# Editing an antibody against arsenate reductase

The target is arsenate reductase (glutaredoxin) from Bacteroidota: MKIYHNPRCRKSRETLQILLDNNIEVDIVEYLKHPLTKKEIKNILKLLGISAKELVRKGEKLFKNLYKGQDFSEEEYVNILFLHPILIERPIVVKYNRAVLGRPPINVLALLDGK

The starting antibody Fv is: VH: QVQLVQSGAEVKKPGSSVKVSCKASGYTFTRQFLHWVRQAPGQGLEWMGIILISRGTTYYNQRFKGRVTITADESTSTAYMELSSLRSEDTAVYYCARYDGEIQVIDYWGQGTLVTVSS VL: DIVMTQTPLSLSVTPGQPASISCRSSQSVVESDDNNQLHWYLQKPGQSPQLLIYKASNRYSGVPDRFSGSGSGTDFTLKISRVEAEDVGVYYCMQGSFLPGTFGQGTKLEIK

Predicted structure:
Amino acid sequence: MKIYHNPRCRKSRETLQILLDNNIEVDIVEYLKHPLTKKEIKNILKLLGISAKELVRKGEKLFKNLYKGQDFSEEEYVNILFLHPILIERPIVVKYNRAVLGRPPINVLALLDGK
Amino acid sequence: QVQLVQSGAEVKKPGSSVKVSCKASGYTFTRQFLHWVRQAPGQGLEWMGIILISRGTTYYNQRFKGRVTITADESTSTAYMELSSLRSEDTAVYYCARYDGEIQVIDYWGQGTLVTVSS
Amino acid sequence: DIVMTQTPLSLSVTPGQPASISCRSSQSVVESDDNNQLHWYLQKPGQSPQLLIYKASNRYSGVPDRFSGSGSGTDFTLKISRVEAEDVGVYYCMQGSFLPGTFGQGTKLEIK
């Protein structure tokens, strides 16, 4: 199981803690230090079942300064996420062919099996 | 219409366990999270834990550290909360509560179950 | 844990008059996506809690429009424009943004 993690984000830390408390072996990907490719971003979006627009953190100062008041195509939003990893909403948890956003962190329970 | 019907009041001795049931109707039981919350007499509300019914996966308030177990039986649309090693301070009304994932809030509560712990 | 502090703890109101209840969190419950997981509940005497306002300002289905919520970050307010006799009970704010979810200590509303 993989988590796209920002350790400065409380929801990202809480999501990771839920996984650890459930004894899950987790591959931690700090995407701010090791930026994702466009292909990886597109795969994440496919697994989440959301648009690139929905994954953008529009409340960030960077987004407001550069892009506020504009609307973009799906591919243009993917380019924005690629160029500015801080704009990627986090955490993202992936298990094989499924993914969730850990917002709220309890959403990660949908990837676990307690049966 | 959504209903959460809980088991009746219980009187327990310190050191014993209690298991409260919560029967759901009027919605798709397996799609939803279910929370457990307690309220000591004259006090506020304290969150205990959550279960995702479809997966049987749980997360607990660390305050209860290993004393609480939340389970569900999909065939009877019933959830359970078991609290072990009971103390007098565990005297409370225990509520089950439905979480609506679309609006991301607890929106329906059971009627509550009074658990009294006394020697 | 995030501490939710309500003021006042008790409120006595003449019917038809407004009421206002404040809720303050020990840390911001808003992240950059404006997702305010701040909710308000009413527990009428002898009843279980019922949802009034979710995500700071949204009225739950069937809640009269005299109830409104506002606020962001650490400071939130529930307002009742005209208090009615059926509004008697204890009001709780609740944050669901961070684990564990936590409640305010409650505000008891009574009729003069």

The site spans target helix residues from R10 to N22 and P105 to A110, plus loop residues including R57, R103, P104, L112 and D113. Numbering is sequential along each chain. All structures and binding effects here are computed, not measured. Each variant is compared with its parent, the best design so far.

## 1. Heavy-chain F33L

What does heavy-chain F33L, in CDR-H1, do?

Prediction: The variant scores below the parent. Heavy-chain F33 rests against target I106 and L109, while the leucine variant cannot be placed reliably. In this parent, the larger ring may help cover that hydrophobic patch.

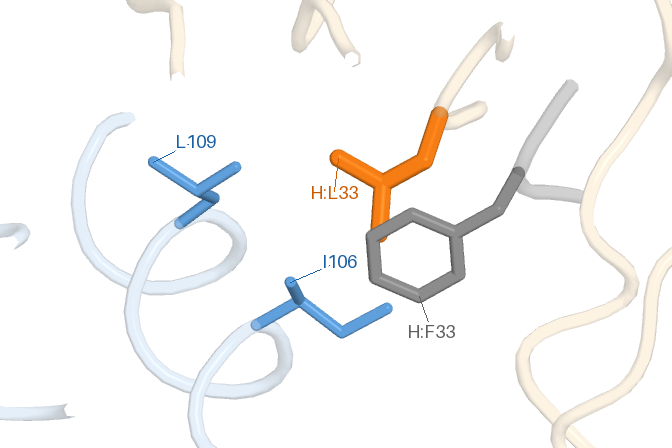
Heavy-chain F33L, with the old side chain gray, the new one orange, and target I106 and L109 blue. In every panel, a dashed line is a polar contact in that particular model; some don't hold up in repeat predictions, and the text doesn't count them.

## 2. Heavy-chain T57A

How does heavy-chain T57A, in CDR-H2, fare?

Prediction: Predicted affinity increases, and this becomes the parent. Alanine keeps threonine's contacts with target L109 and L112, giving up D113 and a hydrogen bond to the L109 backbone. Elsewhere, heavy-chain Q62 gains a hydrogen bond to target D21. A small nonpolar group may fit the leucines better.

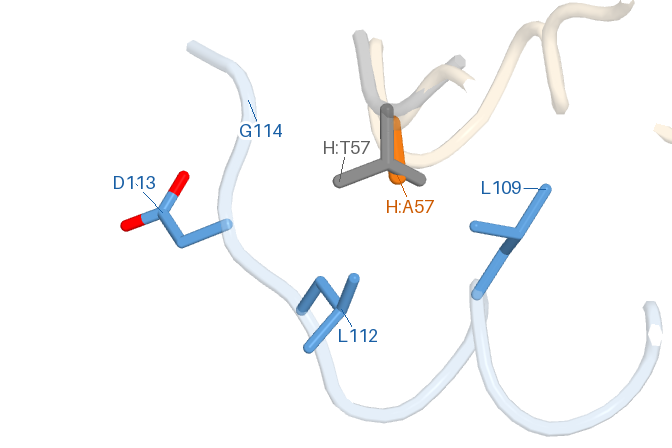
Heavy-chain T57A beside target L109, L112 and D113.

## 3. Heavy-chain L52I, light-chain F98Y

What follows from heavy-chain L52I in CDR-H2 with light-chain F98Y in CDR-L3?

Prediction: The pair is predicted to bind far more weakly. In the parent, the leucine touches target L109 and A110, and the phenylalanine R10 and E14. No dependable pose emerges, so neither the shifted branch nor the added hydroxyl can be singled out.

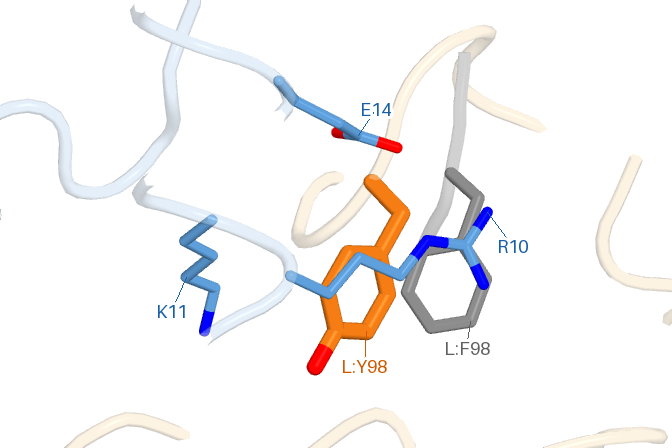
Light-chain F98Y with target R10, K11 and E14.

## 4. Heavy-chain A57V/Y99P

What happens with heavy-chain A57V/Y99P, in CDR-H2 and CDR-H3?

Prediction: Predicted affinity decreases sharply. The parent's alanine meets target L109 and L112, and its tyrosine I106; the new contacts are uncertain. Valine may crowd the leucines, or proline may remove useful packing and distort its loop.

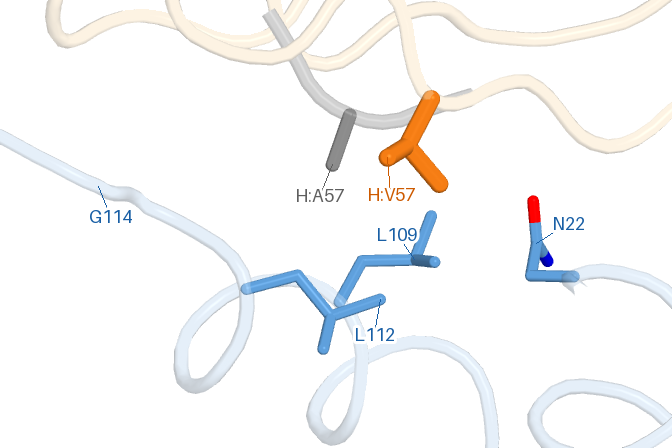
Heavy-chain A57V near target N22, L109 and L112.

## 5. Heavy-chain I50F/R55T

How does heavy-chain I50F/R55T, within CDR-H2, compare?

Prediction: It scores far below the parent and has no trustworthy pose. Heavy-chain I50 lies against target I106, where a ring might be too bulky. Threonine may also forfeit arginine's hydrogen bonds to the target backbone at A110 and L112. The effects cannot be separated.

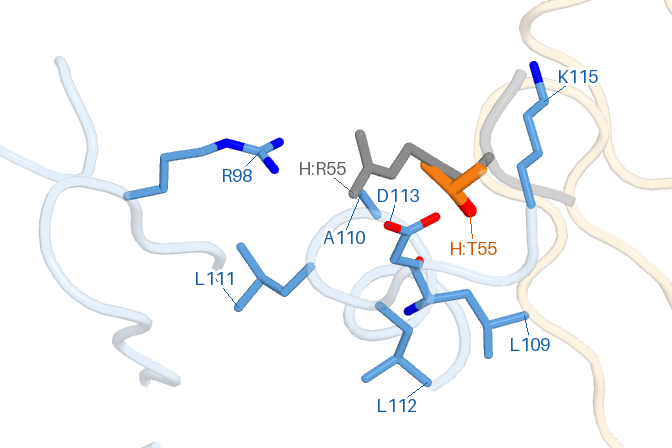
Heavy-chain R55T, overlaid on the parent's pose, with target R98, A110 and L112.

## 6. Heavy-chain R55G, light-chain Q37L

What about heavy-chain R55G in CDR-H2 with light-chain Q37L in CDR-L1?

Prediction: Together they are predicted to stabilize the complex, and both carry forward. Glycine loses arginine's hydrogen bonds and only grazes target L112 and D113, but removes a positive charge near target K95 and R98. Leucine reaches target P104, whereas glutamine has no consistent contact. Reduced repulsion, new hydrophobic packing or both may contribute.

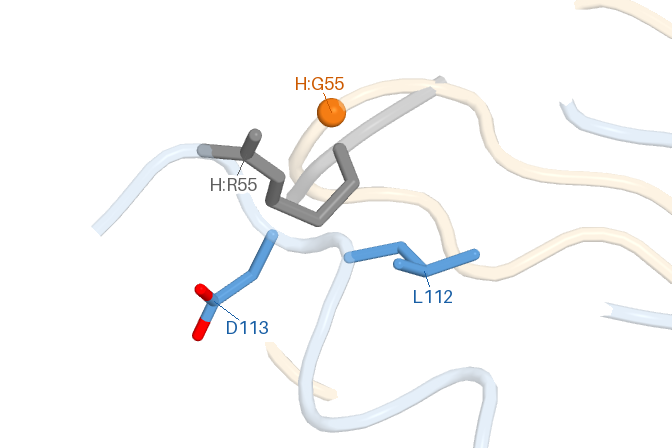
Heavy-chain R55G by target L112 and D113, with the parent overlaid on the new pose.

## 7. Heavy-chain A57S, light-chain S32E

What is the effect of heavy-chain A57S in CDR-H2 plus light-chain S32E in CDR-L1?

Prediction: They are predicted to destabilize the complex greatly, leaving its geometry uncertain. Light-chain S32 hydrogen-bonds to target R57 and E89, and the latter could repel a glutamate. The other edit adds a hydroxyl where alanine meets nonpolar target L112, another possible cost.

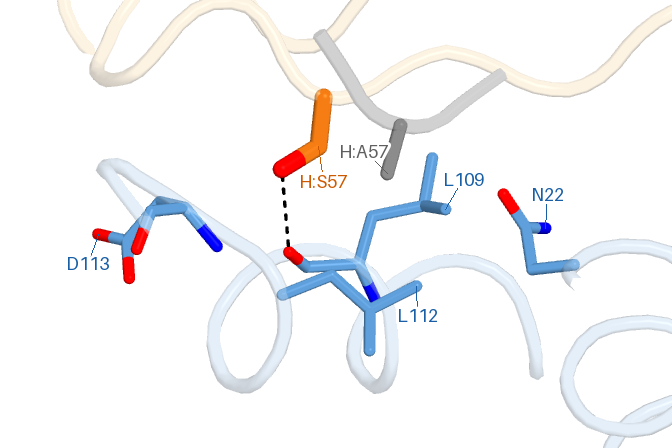
Heavy-chain A57S among target N22, L109, L112 and D113.

## 8. Heavy-chain F29S/Q104N

Where does heavy-chain F29S/Q104N, in CDR-H1 and CDR-H3, stand?

Prediction: It scores above the parent and replaces it. Glutamine's hydrogen bond to the target R103 backbone gives way to asparagine's packing against P104 and hydrogen bond to N107. Heavy-chain Y99 also bonds to target N107. The shorter amide may suit this spot, though heavy-chain position 29, without lasting contact before or after, could act indirectly.

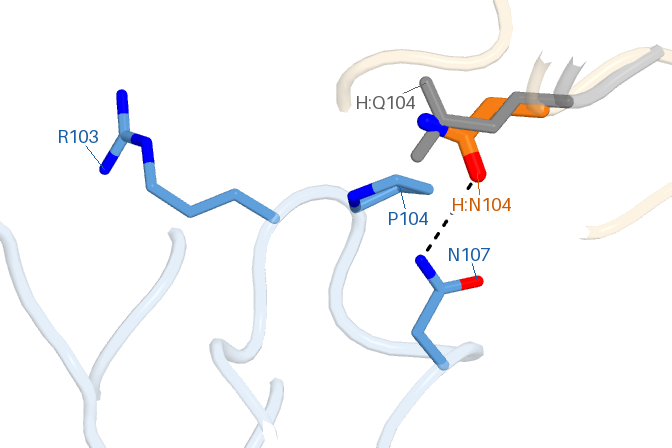
Heavy-chain Q104N with target R103, P104 and N107.

## 9. Heavy-chain G55L/N104I

What does heavy-chain G55L/N104I do in CDR-H2 and CDR-H3?

Prediction: The variant is predicted to bind much more weakly. Leucine reaches target A110 and D113, where glycine offers little contact, but heavy-chain S54 loses its hydrogen bond to the target D113 backbone. Isoleucine still touches target P104 but cannot bond to N107. The added nonpolar surface may not repay those losses.

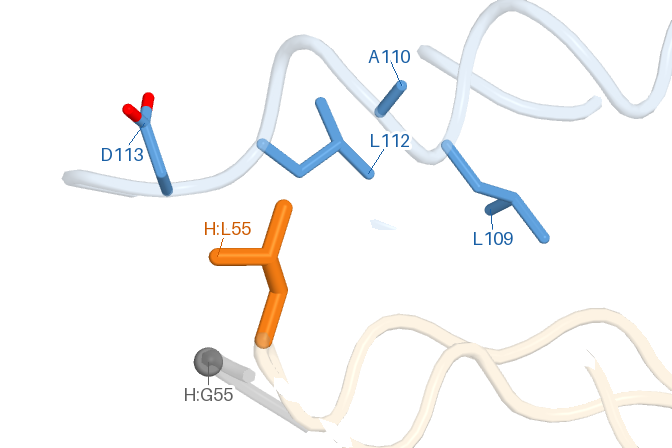
Heavy-chain G55L near target A110, L112 and D113.

## 10. Heavy-chain F33L, light-chain V29L

How does heavy-chain F33L in CDR-H1 fare alongside light-chain V29L in CDR-L1?

Prediction: The pair is predicted to bind more tightly and is kept. Heavy-chain L33 retains target L109 and releases A110, while heavy-chain L52 picks up target A110 and L112. Light-chain L29 just brushes target K11; valine has no steady contact. Since F33L alone scores below its parent in variant 1, the difference may reflect the intervening edits or V29L.

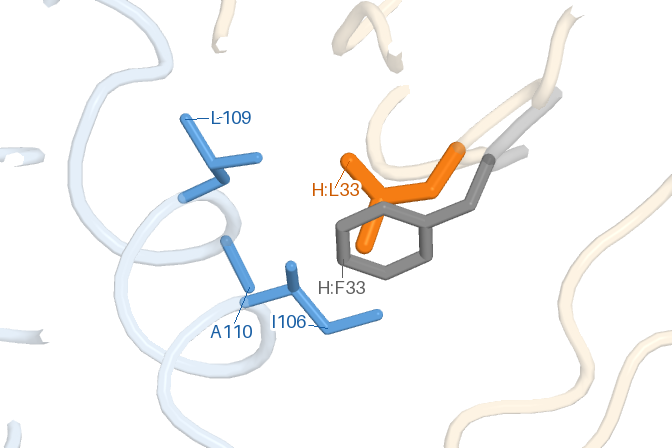
Heavy-chain F33L beside target I106, L109 and A110.

## 11. Heavy-chain Y99R, light-chain S97Y

What comes of heavy-chain Y99R in CDR-H3 with light-chain S97Y in CDR-L3?

Prediction: Predicted affinity decreases steeply. Arginine keeps a hydrogen bond to target N107 but loses the packing against I106, and heavy-chain N104 lets go of target P104 and N107. The new tyrosine engages target K11, which serine hardly reaches, apparently too little to offset the disturbance in CDR-H3.

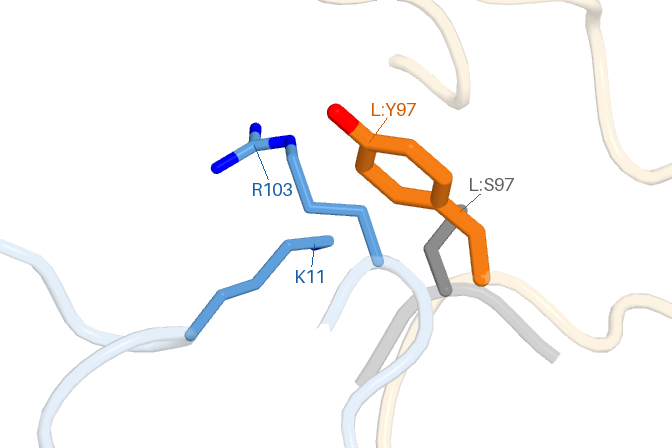
Light-chain S97Y with target K11 and R103.

## 12. Light-chain L99R

How does light-chain L99R, in CDR-L3, compare?

Prediction: It scores far below the parent. Arginine keeps a backbone hydrogen bond to target E14 but loses the one to R10, along with leucine's packing against E14 and I18. Light-chain F98 also loses target E14. Despite the nearby acid, this position seems to need hydrophobic fit more than positive charge.

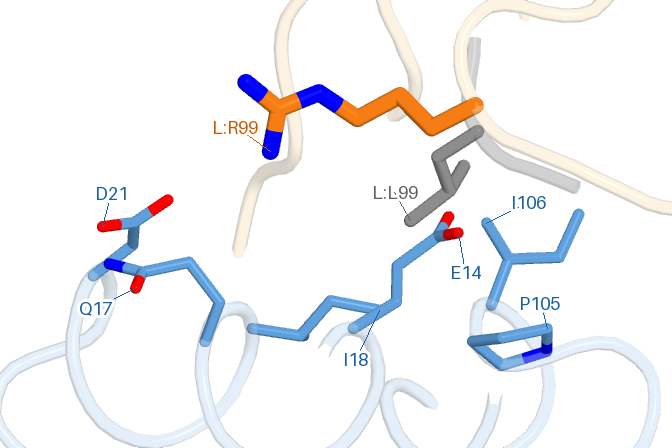
Light-chain L99R among target E14, Q17, I18 and I106.

## 13. Heavy-chain A57Y, light-chain F98E

What if heavy-chain A57Y in CDR-H2 accompanies light-chain F98E in CDR-L3?

Prediction: The combination is predicted to destabilize the complex. Tyrosine extends beyond target L112 to N22 and I24. Glutamate forms a salt bridge with target R10, but gives up the ring's packing against K11 and E14 and sits near E14's negative charge. Those costs may outweigh the gains, though neither edit is isolated.

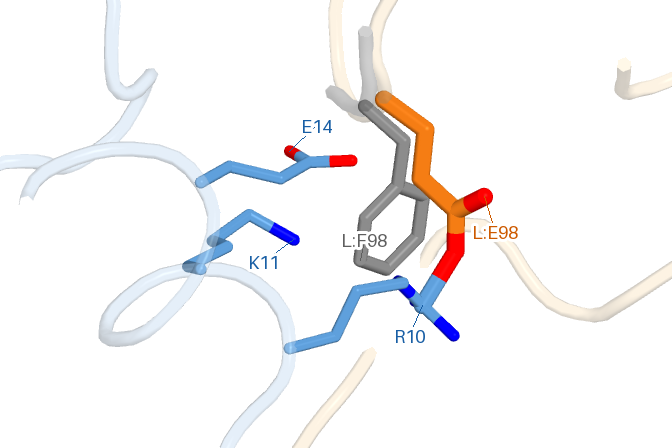
Light-chain F98E beside target R10, K11 and E14.

## 14. Heavy-chain H35Y

What does heavy-chain H35Y change in CDR-H1?

Prediction: Predicted affinity decreases. Histidine scarcely reaches target I106, whereas tyrosine packs against it, and light-chain L99 gains target P105. These contacts do not explain the decline.

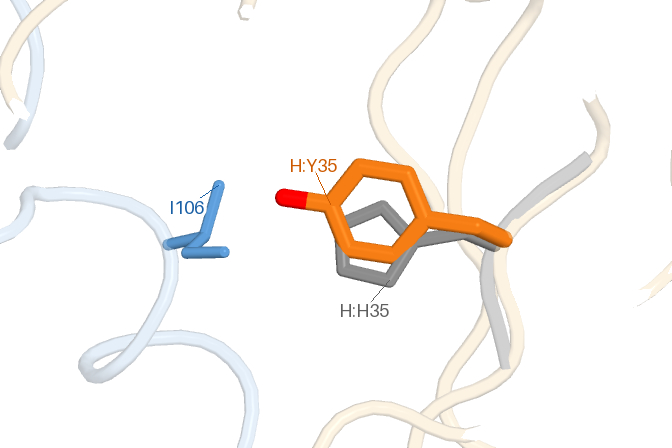
Heavy-chain H35Y next to target I106.

## 15. Light-chain S32T/S97A

How does light-chain S32T/S97A, in CDR-L1 and CDR-L3, fare?

Prediction: It scores about level with the parent, which stays. Threonine touches target R57 and G59 as serine does, and light-chain position 97 still only skims target K11, P104 and P105. A new salt bridge from light-chain E31 to target R90 brings no evident net benefit.

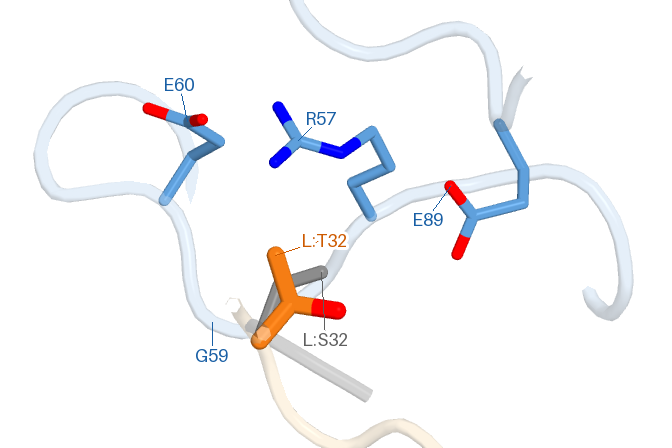
Light-chain S32T with target R57, G59, E60 and E89.

## 16. Heavy-chain S54K

What happens with heavy-chain S54K, in CDR-H2?

Prediction: Predicted affinity is essentially unchanged, and the edit is not kept. Serine makes glancing contact with target L112 and D113. Lysine lies against D113 without forming a salt bridge, which may be why its charge adds little.

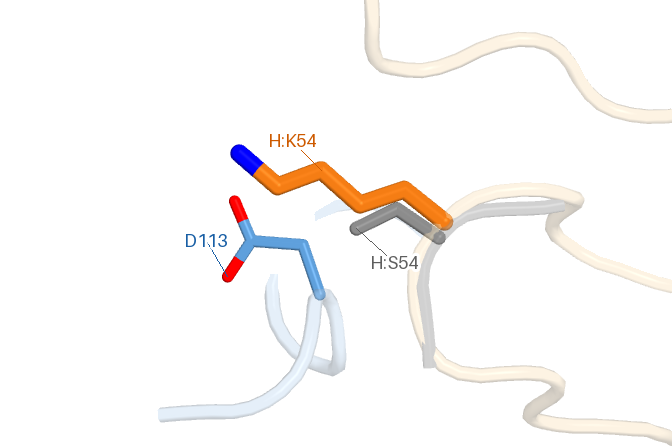
Heavy-chain S54K beside target D113.

## Which design results?

Variant 10 is the overall best and scores far above the start. It carries heavy-chain F29S/F33L/R55G/T57A/Q104N and light-chain V29L/Q37L.

Its sequence is: VH: QVQLVQSGAEVKKPGSSVKVSCKASGYTSTRQLLHWVRQAPGQGLEWMGIILISGGATYYNQRFKGRVTITADESTSTAYMELSSLRSEDTAVYYCARYDGEINVIDYWGQGTLVTVSS VL: DIVMTQTPLSLSVTPGQPASISCRSSQSLVESDDNNLLHWYLQKPGQSPQLLIYKASNRYSGVPDRFSGSGSGTDFTLKISRVEAEDVGVYYCMQGSFLPGTFGQGTKLEIK

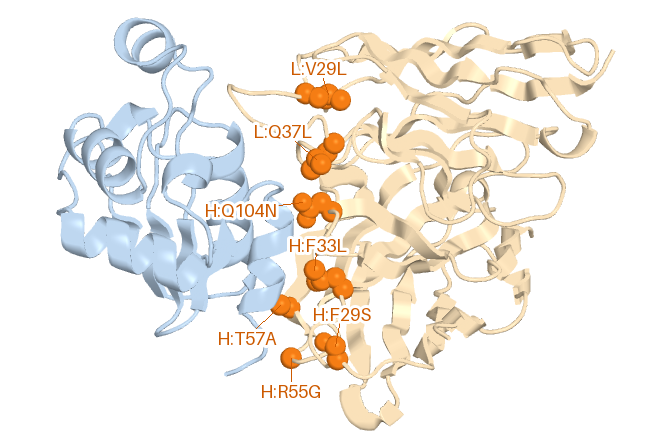
The final complex, with the target pale blue, the binder pale orange and side chains that differ from the start as orange spheres.

## What does this target want from a binder?

The predictions favor nonpolar cover for target I106, L109, A110 and L112, supplied by heavy-chain L33, I50, L52, a small A57 and aromatic Y99. Heavy-chain Y99 and N104 provide hydrogen bonds to target N107, while light-chain L37 covers target P104. Along the target helix from R10 to I18, the favored side chains are hydrophobic light-chain F98 and L99. Acidic light-chain E31 and D34 pair with target R103, though no variant tests them.

The predictions disfavor arginine at light-chain 99 and tyrosine at heavy-chain 35. Paired edits also caution, less conclusively, against charge at light-chain 32 or 98, enlarging heavy-chain G55 or A57, and replacing heavy-chain Y99 or N104. Added contact alone does not reliably increase predicted affinity.